The binder covers a patch on a bacterial cysteine methyltransferase where a helical stretch, rich in nonpolar side chains, lies beside loops carrying a tryptophan and several polar and acidic residues. The binder is a helical miniprotein of 80 residues. All structures and binding outcomes here are computed predictions, and none comes from an experiment.

Target sequence: MPVSEKQYQERVYEIVRKIPEGKVMTYGQIAEILGQGYTPRTVGYVMNASNTDDVPWQRVINAKGGCSTAKITMIVDLQQNLLEDEGIEFNESGYCDLDVYRWYPEGYEEEDDEQPTLFGS

Starting binder sequence: MTAEERKDRRIKKQLRAFLETIYRLKRALRRTKDPEERRELEELIDFIARQMRAWMEKEDPPPPIRAWAEARLERILRMR

Computed backbone of the complex, before any changes:
């Protein structure tokens, strides 16, 4: 049996729990860090299945810097409200500036000497 | 405005966002006939309500604000 569904999900949650208040990550960024078996879409499904109180699900957004929670569209406004309460600014189109708010876990910096990075193409 | 007043206003604003979201979900549940879709909405409502309470516990608002939010939440959760 491959890695259990619980362990698959928990690897995503461990990354998300570390995202600092006022910062975000994208679904694709998480998928690249975790590697084999993860895609932006499957990370989205894992975020949709989040049922624990200690996972800051609001801090995972799309590659444009916009809120698009997998749970349903009715809570997209709540996601943005939570991030705004954390100090993240959104423009009129509903996007934040990822150059300002994107978080890089230790060892995954954009300008790492090990270019090309896991994020960079 | 004092720092305490700014904090209270911020907390109320966020609690209203939670309550409005839960209210909209309850309205959607009322319009939904498919049993599986209804169950999914009920689970989401419960999840967001738990998120609201956890957020409120972390922020530790003054007792009047907590009482106001809990009363509103209870009323919304009991809607048909």
């Amino acid at each position: 049996m491959p890695v259990s569904e619980k362990q698959y999900q928990e690897r995503v949650y461990e990354i998300v729990r570390k995202i600092p208040e006022g910062k975000v990550m994208t679904y694709g960024q998480i998928a690249e860090i975790l590697g084999q078996g993860y895609t932006p879409r499957t990370v989205g499904y894992v975020m949709n299945a989040s049922n624990t109180d200690d996972v800051p699900w609001q801090r995972v957004i799309n590659a444009k810097g916009g809120c698009s929670t997998a749970k349903i569209t009715m809570i997209v406004d709540l996601q943005q409200n939570l991030l705004e309460d954390e100090g993240i600014e959104f423009n009129e189109s509903g996007y934040c500036d990822l150059d300002v708010y994107r978080w890089y876990p230790e060892g995954y910096e954009e300008e790492d000497d090990e270019q090309p990075t896991l994020f960079g193409s | 405005m004092t720092a305490e007043e700014r904090k209270d206003r911020r907390i109320k604003k966020q609690l209203r966002a939670f309550l409005e979201t839960i209210y909209r979900l309850k309205r959607a549940l009322r319009r939904t006939k498919d049993p599986e879709e209804r169950r999914e909405l009920e689970e989401l409502i419960d999840f967001i309500a738990r998120q609201m309470r956890a957020w409120m516990e972390k922020e530790d608002p003054p007792p009047p604000i907590r009482a106001w939010a809990e009363a509103r939440l209870e009323r919304i959760l009991r809607m048909r």

At the start, the binder's first helix lays Phe18, Thr21, Leu25 and Ala28 across target Met74, Ile75, Leu78 and Leu82. Its second helix sets Leu44 against target Ile72, Ile48 against target Leu78, and Phe47 against target Asn51 and Trp57. Binder Arg10, Arg24, Arg50 and Lys58 form salt bridges with target Asp85, Asp77, Asp53 and Glu21, respectively. Every edit is made in the binder, and each trial is compared with the parent sequence, the best design up to that point.

Trial 1. For the Ala17His/Ala54Leu variant, the predicted affinity improves. In the first helix, Ala17 simply rests against target Asn81, whereas histidine keeps that contact and adds a hydrogen bond. In the second, Ala54 has no steady partner, whereas leucine reaches target Asp53. Binder Arg50 loses its hydrogen bond to the backbone of target Asn51. Either longer side chain could explain the gain, and both enter the parent sequence.

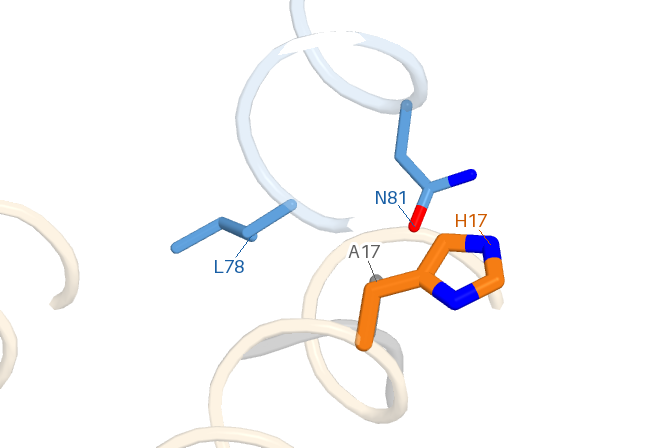
Ala17His beside target Leu78 and Asn81, with the old side chain in gray, the new one in orange and target residues in blue. Throughout, dashed lines are the polar contacts of just the one model drawn; the text counts only contacts that most of the models share.

Trial 2. For predicted binding, Arg24Tyr/Leu44Met/Phe47Tyr/Leu54Met is strongly detrimental. In the parent sequence, Arg24 hydrogen-bonds to the backbone of target Met74, while Leu44, Phe47 and Leu54 cover target Ile72, Ile75, Trp57 and Asp53. The variant cannot be placed reliably on the target, so its contacts are unknown and no single edit can be blamed. All four are dropped.

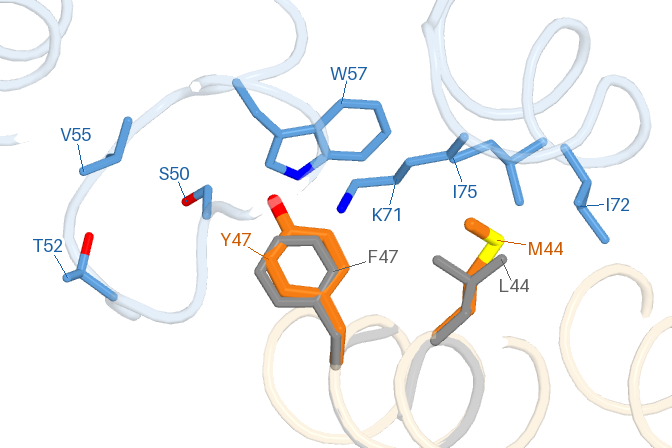
Phe47Tyr and Leu44Met, overlaid on the parent's pose, near target Trp57, Ile72 and Ile75.

Trial 3. The computed effect of Gln14Lys/Leu54Met on binding is highly unfavorable. Gln14, in the first helix, lies against target Leu82, but lysine only grazes target Leu82 and Asp85, and binder Arg10 loses its packing and salt bridge with that aspartate. Met54 meets target Asp53 just as leucine does. This suggests that a second positive charge near Arg10 disturbs its pairing, although the lysine is not tested alone. Neither edit is kept.

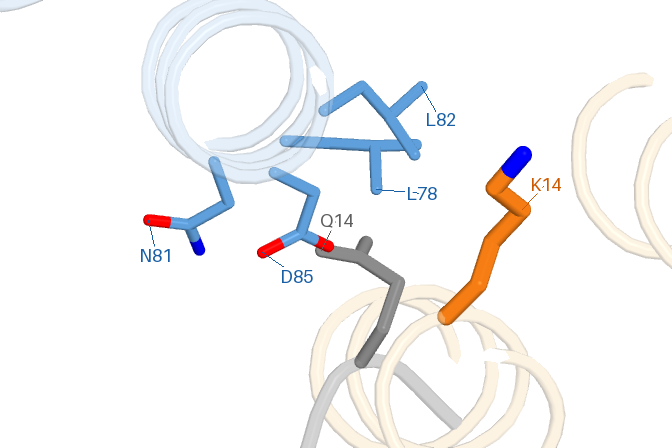
Gln14Lys among target Leu78, Asn81, Leu82 and Asp85.

Trial 4. Modelled binding with Gln14Glu/Leu25Ile/Leu44Phe/Arg50Tyr worsens sharply. The original residues at 14, 25 and 44 touch nonpolar target side chains, and Arg50 pairs with target Asp53. Tyrosine cannot make that salt bridge, and Glu14 would bring a negative charge near target Asp85. Both are plausible costs, but there is no trustworthy complex to confirm them. The parent sequence stands.

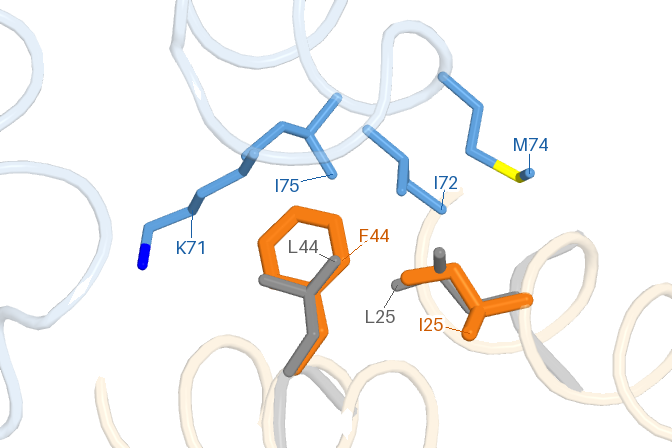
Leu44Phe and Leu25Ile, overlaid on the parent's pose, near target Ile72, Met74 and Ile75.

Trial 5. Grafting Arg24Gln onto the parent sequence improves its predicted grip on the target. This first-helix arginine hydrogen-bonds to the backbone of target Met74, which the shorter, neutral glutamine merely brushes. Meanwhile, binder Arg50 adds packing to its salt bridge with target Asp53. The local contacts do not explain the gain, which may reflect a small resettling of the binder. Gln24 is carried forward.

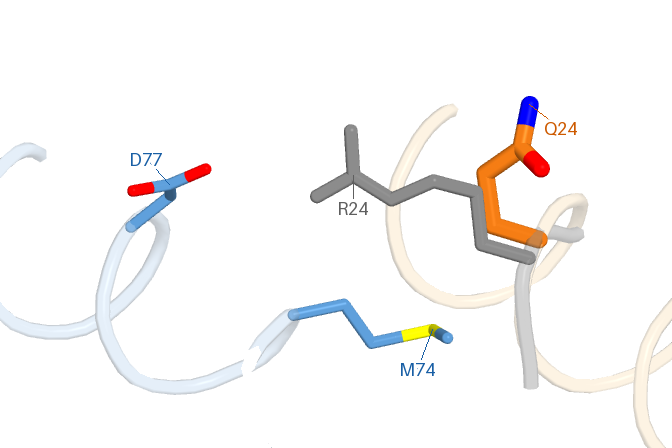
Arg24Gln next to target Met74 and Asp77.

Trial 6. The Phe47Ser/Leu54Thr variant is expected to associate far less readily than the parent sequence. Phe47 and Leu54 lean on target Trp57 and Asp53, and their smaller, polar replacements probably leave the second helix with too little surface against this loop. No dependable bound arrangement emerges, and the pair is discarded.

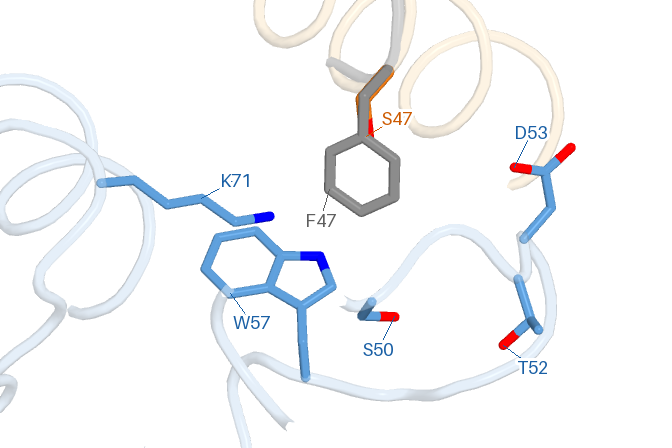
Phe47Ser, overlaid on the parent's pose, near target Ser50, Thr52 and Trp57.

Trial 7. For the Phe18Val/Thr21Val/Leu44Ile/Arg50Gln variant, the computed affinity declines steeply. The edits remove the ring covering target Leu78 and Leu82, alter the side chains meeting target Leu78, Ile72 and Ile75, and take away the charge that pairs with target Asp53. The binder's position becomes uncertain, so these effects cannot be separated. None of the edits is retained.

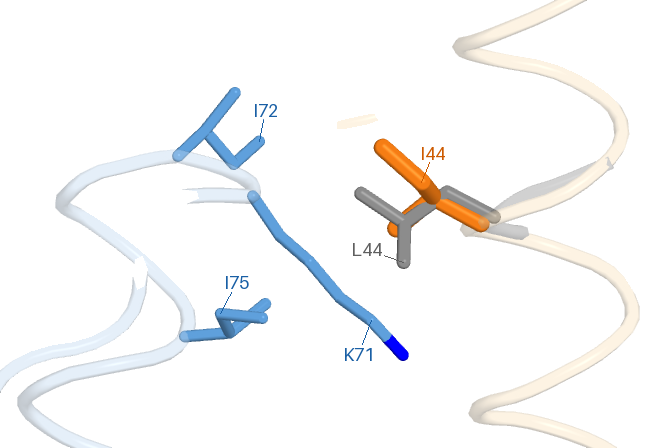
Leu44Ile, overlaid on the parent's pose, near target Lys71, Ile72 and Ile75.

Trial 8. For modelled binding, Gln14Tyr/Phe47Met is severely detrimental. A bulky ring replaces the glutamine on target Leu82, and a flexible chain replaces the ring on target Trp57. Crowding at the first site or lost aromatic packing at the second could be responsible, but the new contacts cannot be assigned with confidence. The parent sequence is unchanged.

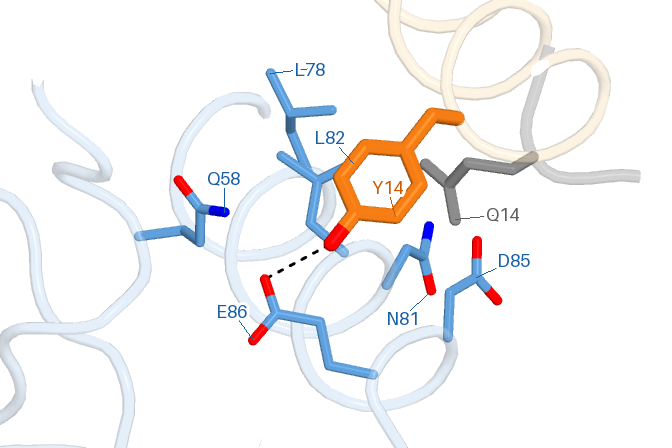
Gln14Tyr near target Asn81, Leu82, Asp85 and Glu86.

Trial 9. The predicted effect of Gln14Met/Arg16Gly/Glu42Arg/Trp55Tyr on binding is favorable. Where Gln14 touches only target Leu82, the flexible, uncharged methionine spans target Asn81, Leu82 and Asp85. In the second helix, Trp55 hardly reaches the target, whereas tyrosine rests on target Asp85 and hydrogen-bonds to it. Binder Ile48 gains contact with target Ile75, and binder Leu44 loses target Ile72. Positions 16 and 42 have no steady partner before or after, so Met14 and Tyr55 are the likelier contributors, though neither is isolated. All four edits join the parent sequence.

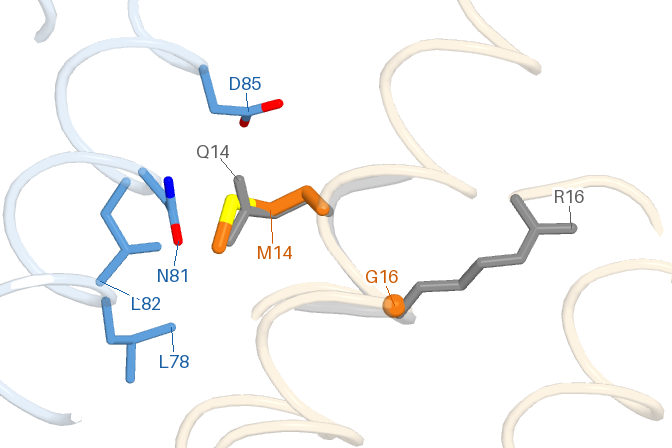
Gln14Met and Arg16Gly, with target Leu78, Asn81, Leu82 and Asp85.

Trial 10. Computed binding with Glu40Gln/Arg75Lys improves. Binder positions 40 and 75, in the second and third helices, make no lasting contact with the target in either form. Binder Leu44 does regain target Ile72, but the contacts offer no direct explanation of how the edits help. Both are kept.

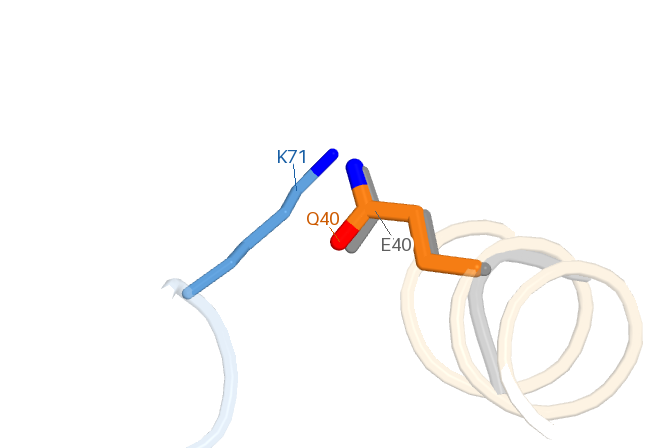
Glu40Gln, with target Lys71.

Trial 11. Grafting Phe47Tyr/Gln51Ile onto the parent sequence greatly loosens its predicted grip. Binder Phe47 sits against target Asn51 and Trp57, and binder Gln51 hydrogen-bonds to the backbone of target Asp53. An isoleucine side chain cannot form that bond, and the added tyrosine hydroxyl may fit poorly against the loop. The variant has no reliable placement and is set aside.

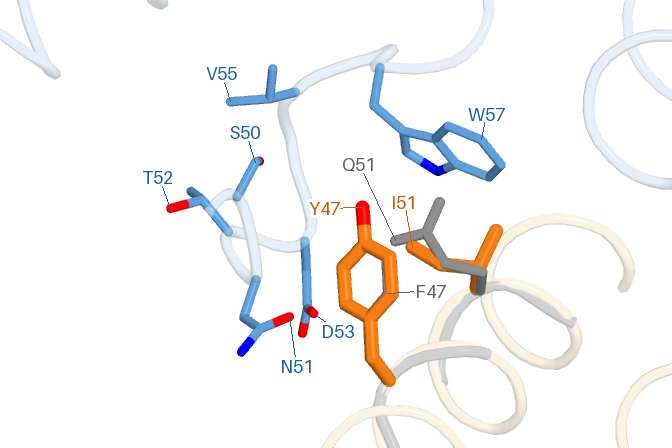
Phe47Tyr and Gln51Ile, overlaid on the parent's pose, near target Asn51, Asp53 and Trp57.

Trial 12. The Phe47Gln variant is predicted to associate much less readily than the parent sequence. Replacing the ring on target Asn51 and Trp57 with a polar amide is enough, by itself, to leave the complex poorly defined. The likely reason is that the tryptophan needs a broad, nonpolar partner. Phe47 stays.

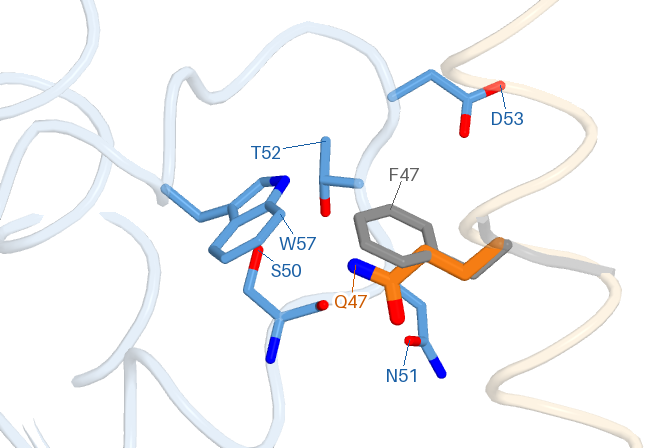
Phe47Gln, overlaid on the parent's pose, near target Asn51 and Trp57.

Trial 13. For the Thr21Val variant, the modelled affinity declines. In the first helix, Thr21 touches target Ile75 and Leu78, while valine keeps only Leu78. Binder Leu25 also loses target Met74, and binder Leu44 loses target Ile72. Swapping a hydroxyl for a methyl hardly changes size, yet it appears to shift the neighboring packing, so a greasier residue need not suit a nonpolar patch better. Thr21 is retained.

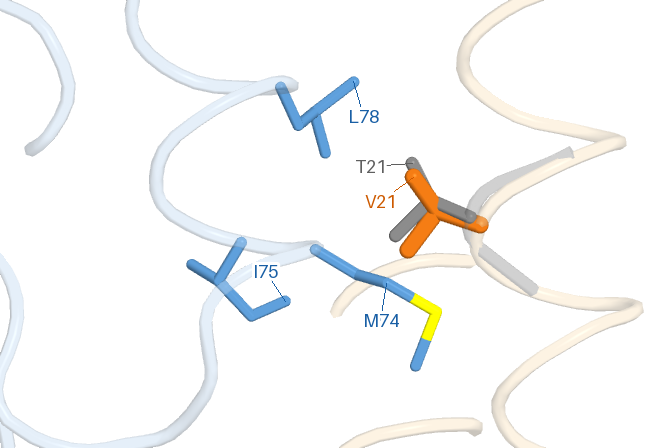
Thr21Val beside target Met74, Ile75 and Leu78.

Trial 14. For predicted binding, Ile48Asp/Tyr55Asn is highly detrimental. Ile48 lies against target Leu78, where a carboxylate would be costly to bury, and asparagine is probably too short to reproduce the hydrogen bond from Tyr55 to target Asp85. These remain inferences, since the variant finds no convincing position on the target. Both edits are dropped.

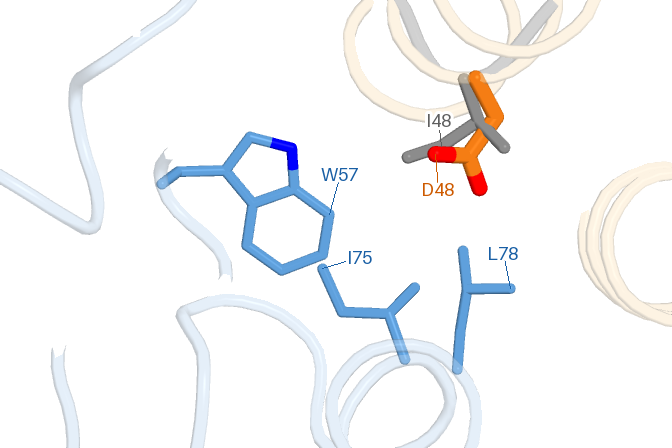
Ile48Asp, overlaid on the parent's pose, near target Trp57, Ile75 and Leu78.

Trial 15. The computed effect of Arg10Leu/Phe18Glu/Leu54Tyr/Tyr55Arg on binding is very unfavorable. The edits replace both polar partners of target Asp85, enlarge the residue on target Asp53, and put a charge where Phe18 covers target Leu78 and Leu82. Any of these could contribute, and the resulting complex is too uncertain to tell. The parent sequence stands.

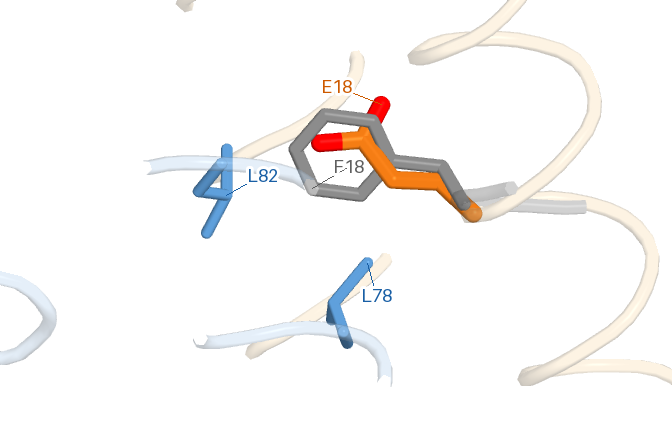
Phe18Glu, overlaid on the parent's pose, near target Leu78 and Leu82.

Trial 16. Predicted binding with Phe47Leu/Leu54Ala worsens greatly. Leucine keeps position 47 nonpolar but offers no flat ring to target Asn51 and Trp57, and alanine probably falls short of target Asp53, as it does in the starting binder. No well-defined complex results, and neither edit is adopted.

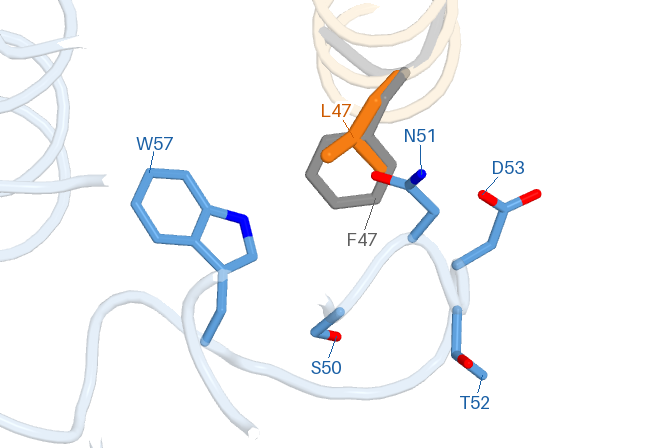
Phe47Leu, overlaid on the parent's pose, near target Asn51, Asp53 and Trp57.

The best design overall comes from trial 10 and carries Gln14Met/Arg16Gly/Ala17His/Arg24Gln/Glu40Gln/Glu42Arg/Ala54Leu/Trp55Tyr/Arg75Lys. It is predicted to bind far better than the starting binder, with a confidently modelled interface.

Final binder sequence: MTAEERKDRRIKKMLGHFLETIYQLKRALRRTKDPEERRQLRELIDFIARQMRLYMEKEDPPPPIRAWAEARLEKILRMR

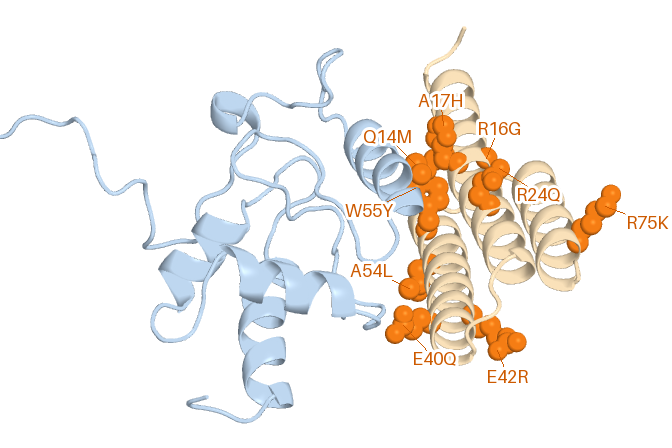
The whole final complex, with the target in pale blue, the binder in pale orange and side chains that differ from the start as orange spheres.

The predictions favor a binder with a closely fitted, mostly nonpolar center: Phe18, Thr21, Leu25, Ala28, Leu44 and Ile48 over target Ile72, Met74, Ile75, Leu78 and Leu82, and Phe47 against target Trp57. Single edits support phenylalanine at 47, threonine over valine at 21, and glutamine over arginine at 24. Evidence for the other positions comes from combined edits or contacts alone.

Around that center, the favored binder has an uncharged, flexible Met14 on target Leu82 and a hydrogen-bonding His17 at target Asn81. It meets target Asp85 with Arg10 and Tyr55, target Asp53 with Arg50, Gln51 and Leu54, and target Glu21 with Lys58. Binder Glu59 remains close to the like charges of target Glu21 and Asp85, a possible weakness that no trial tests. The predictions argue against replacing Phe47, since every variant lacking it fares far worse. More tentatively, they also disfavor charges at binder positions 14, 18 and 48, and the removal of partners for the target's aspartates.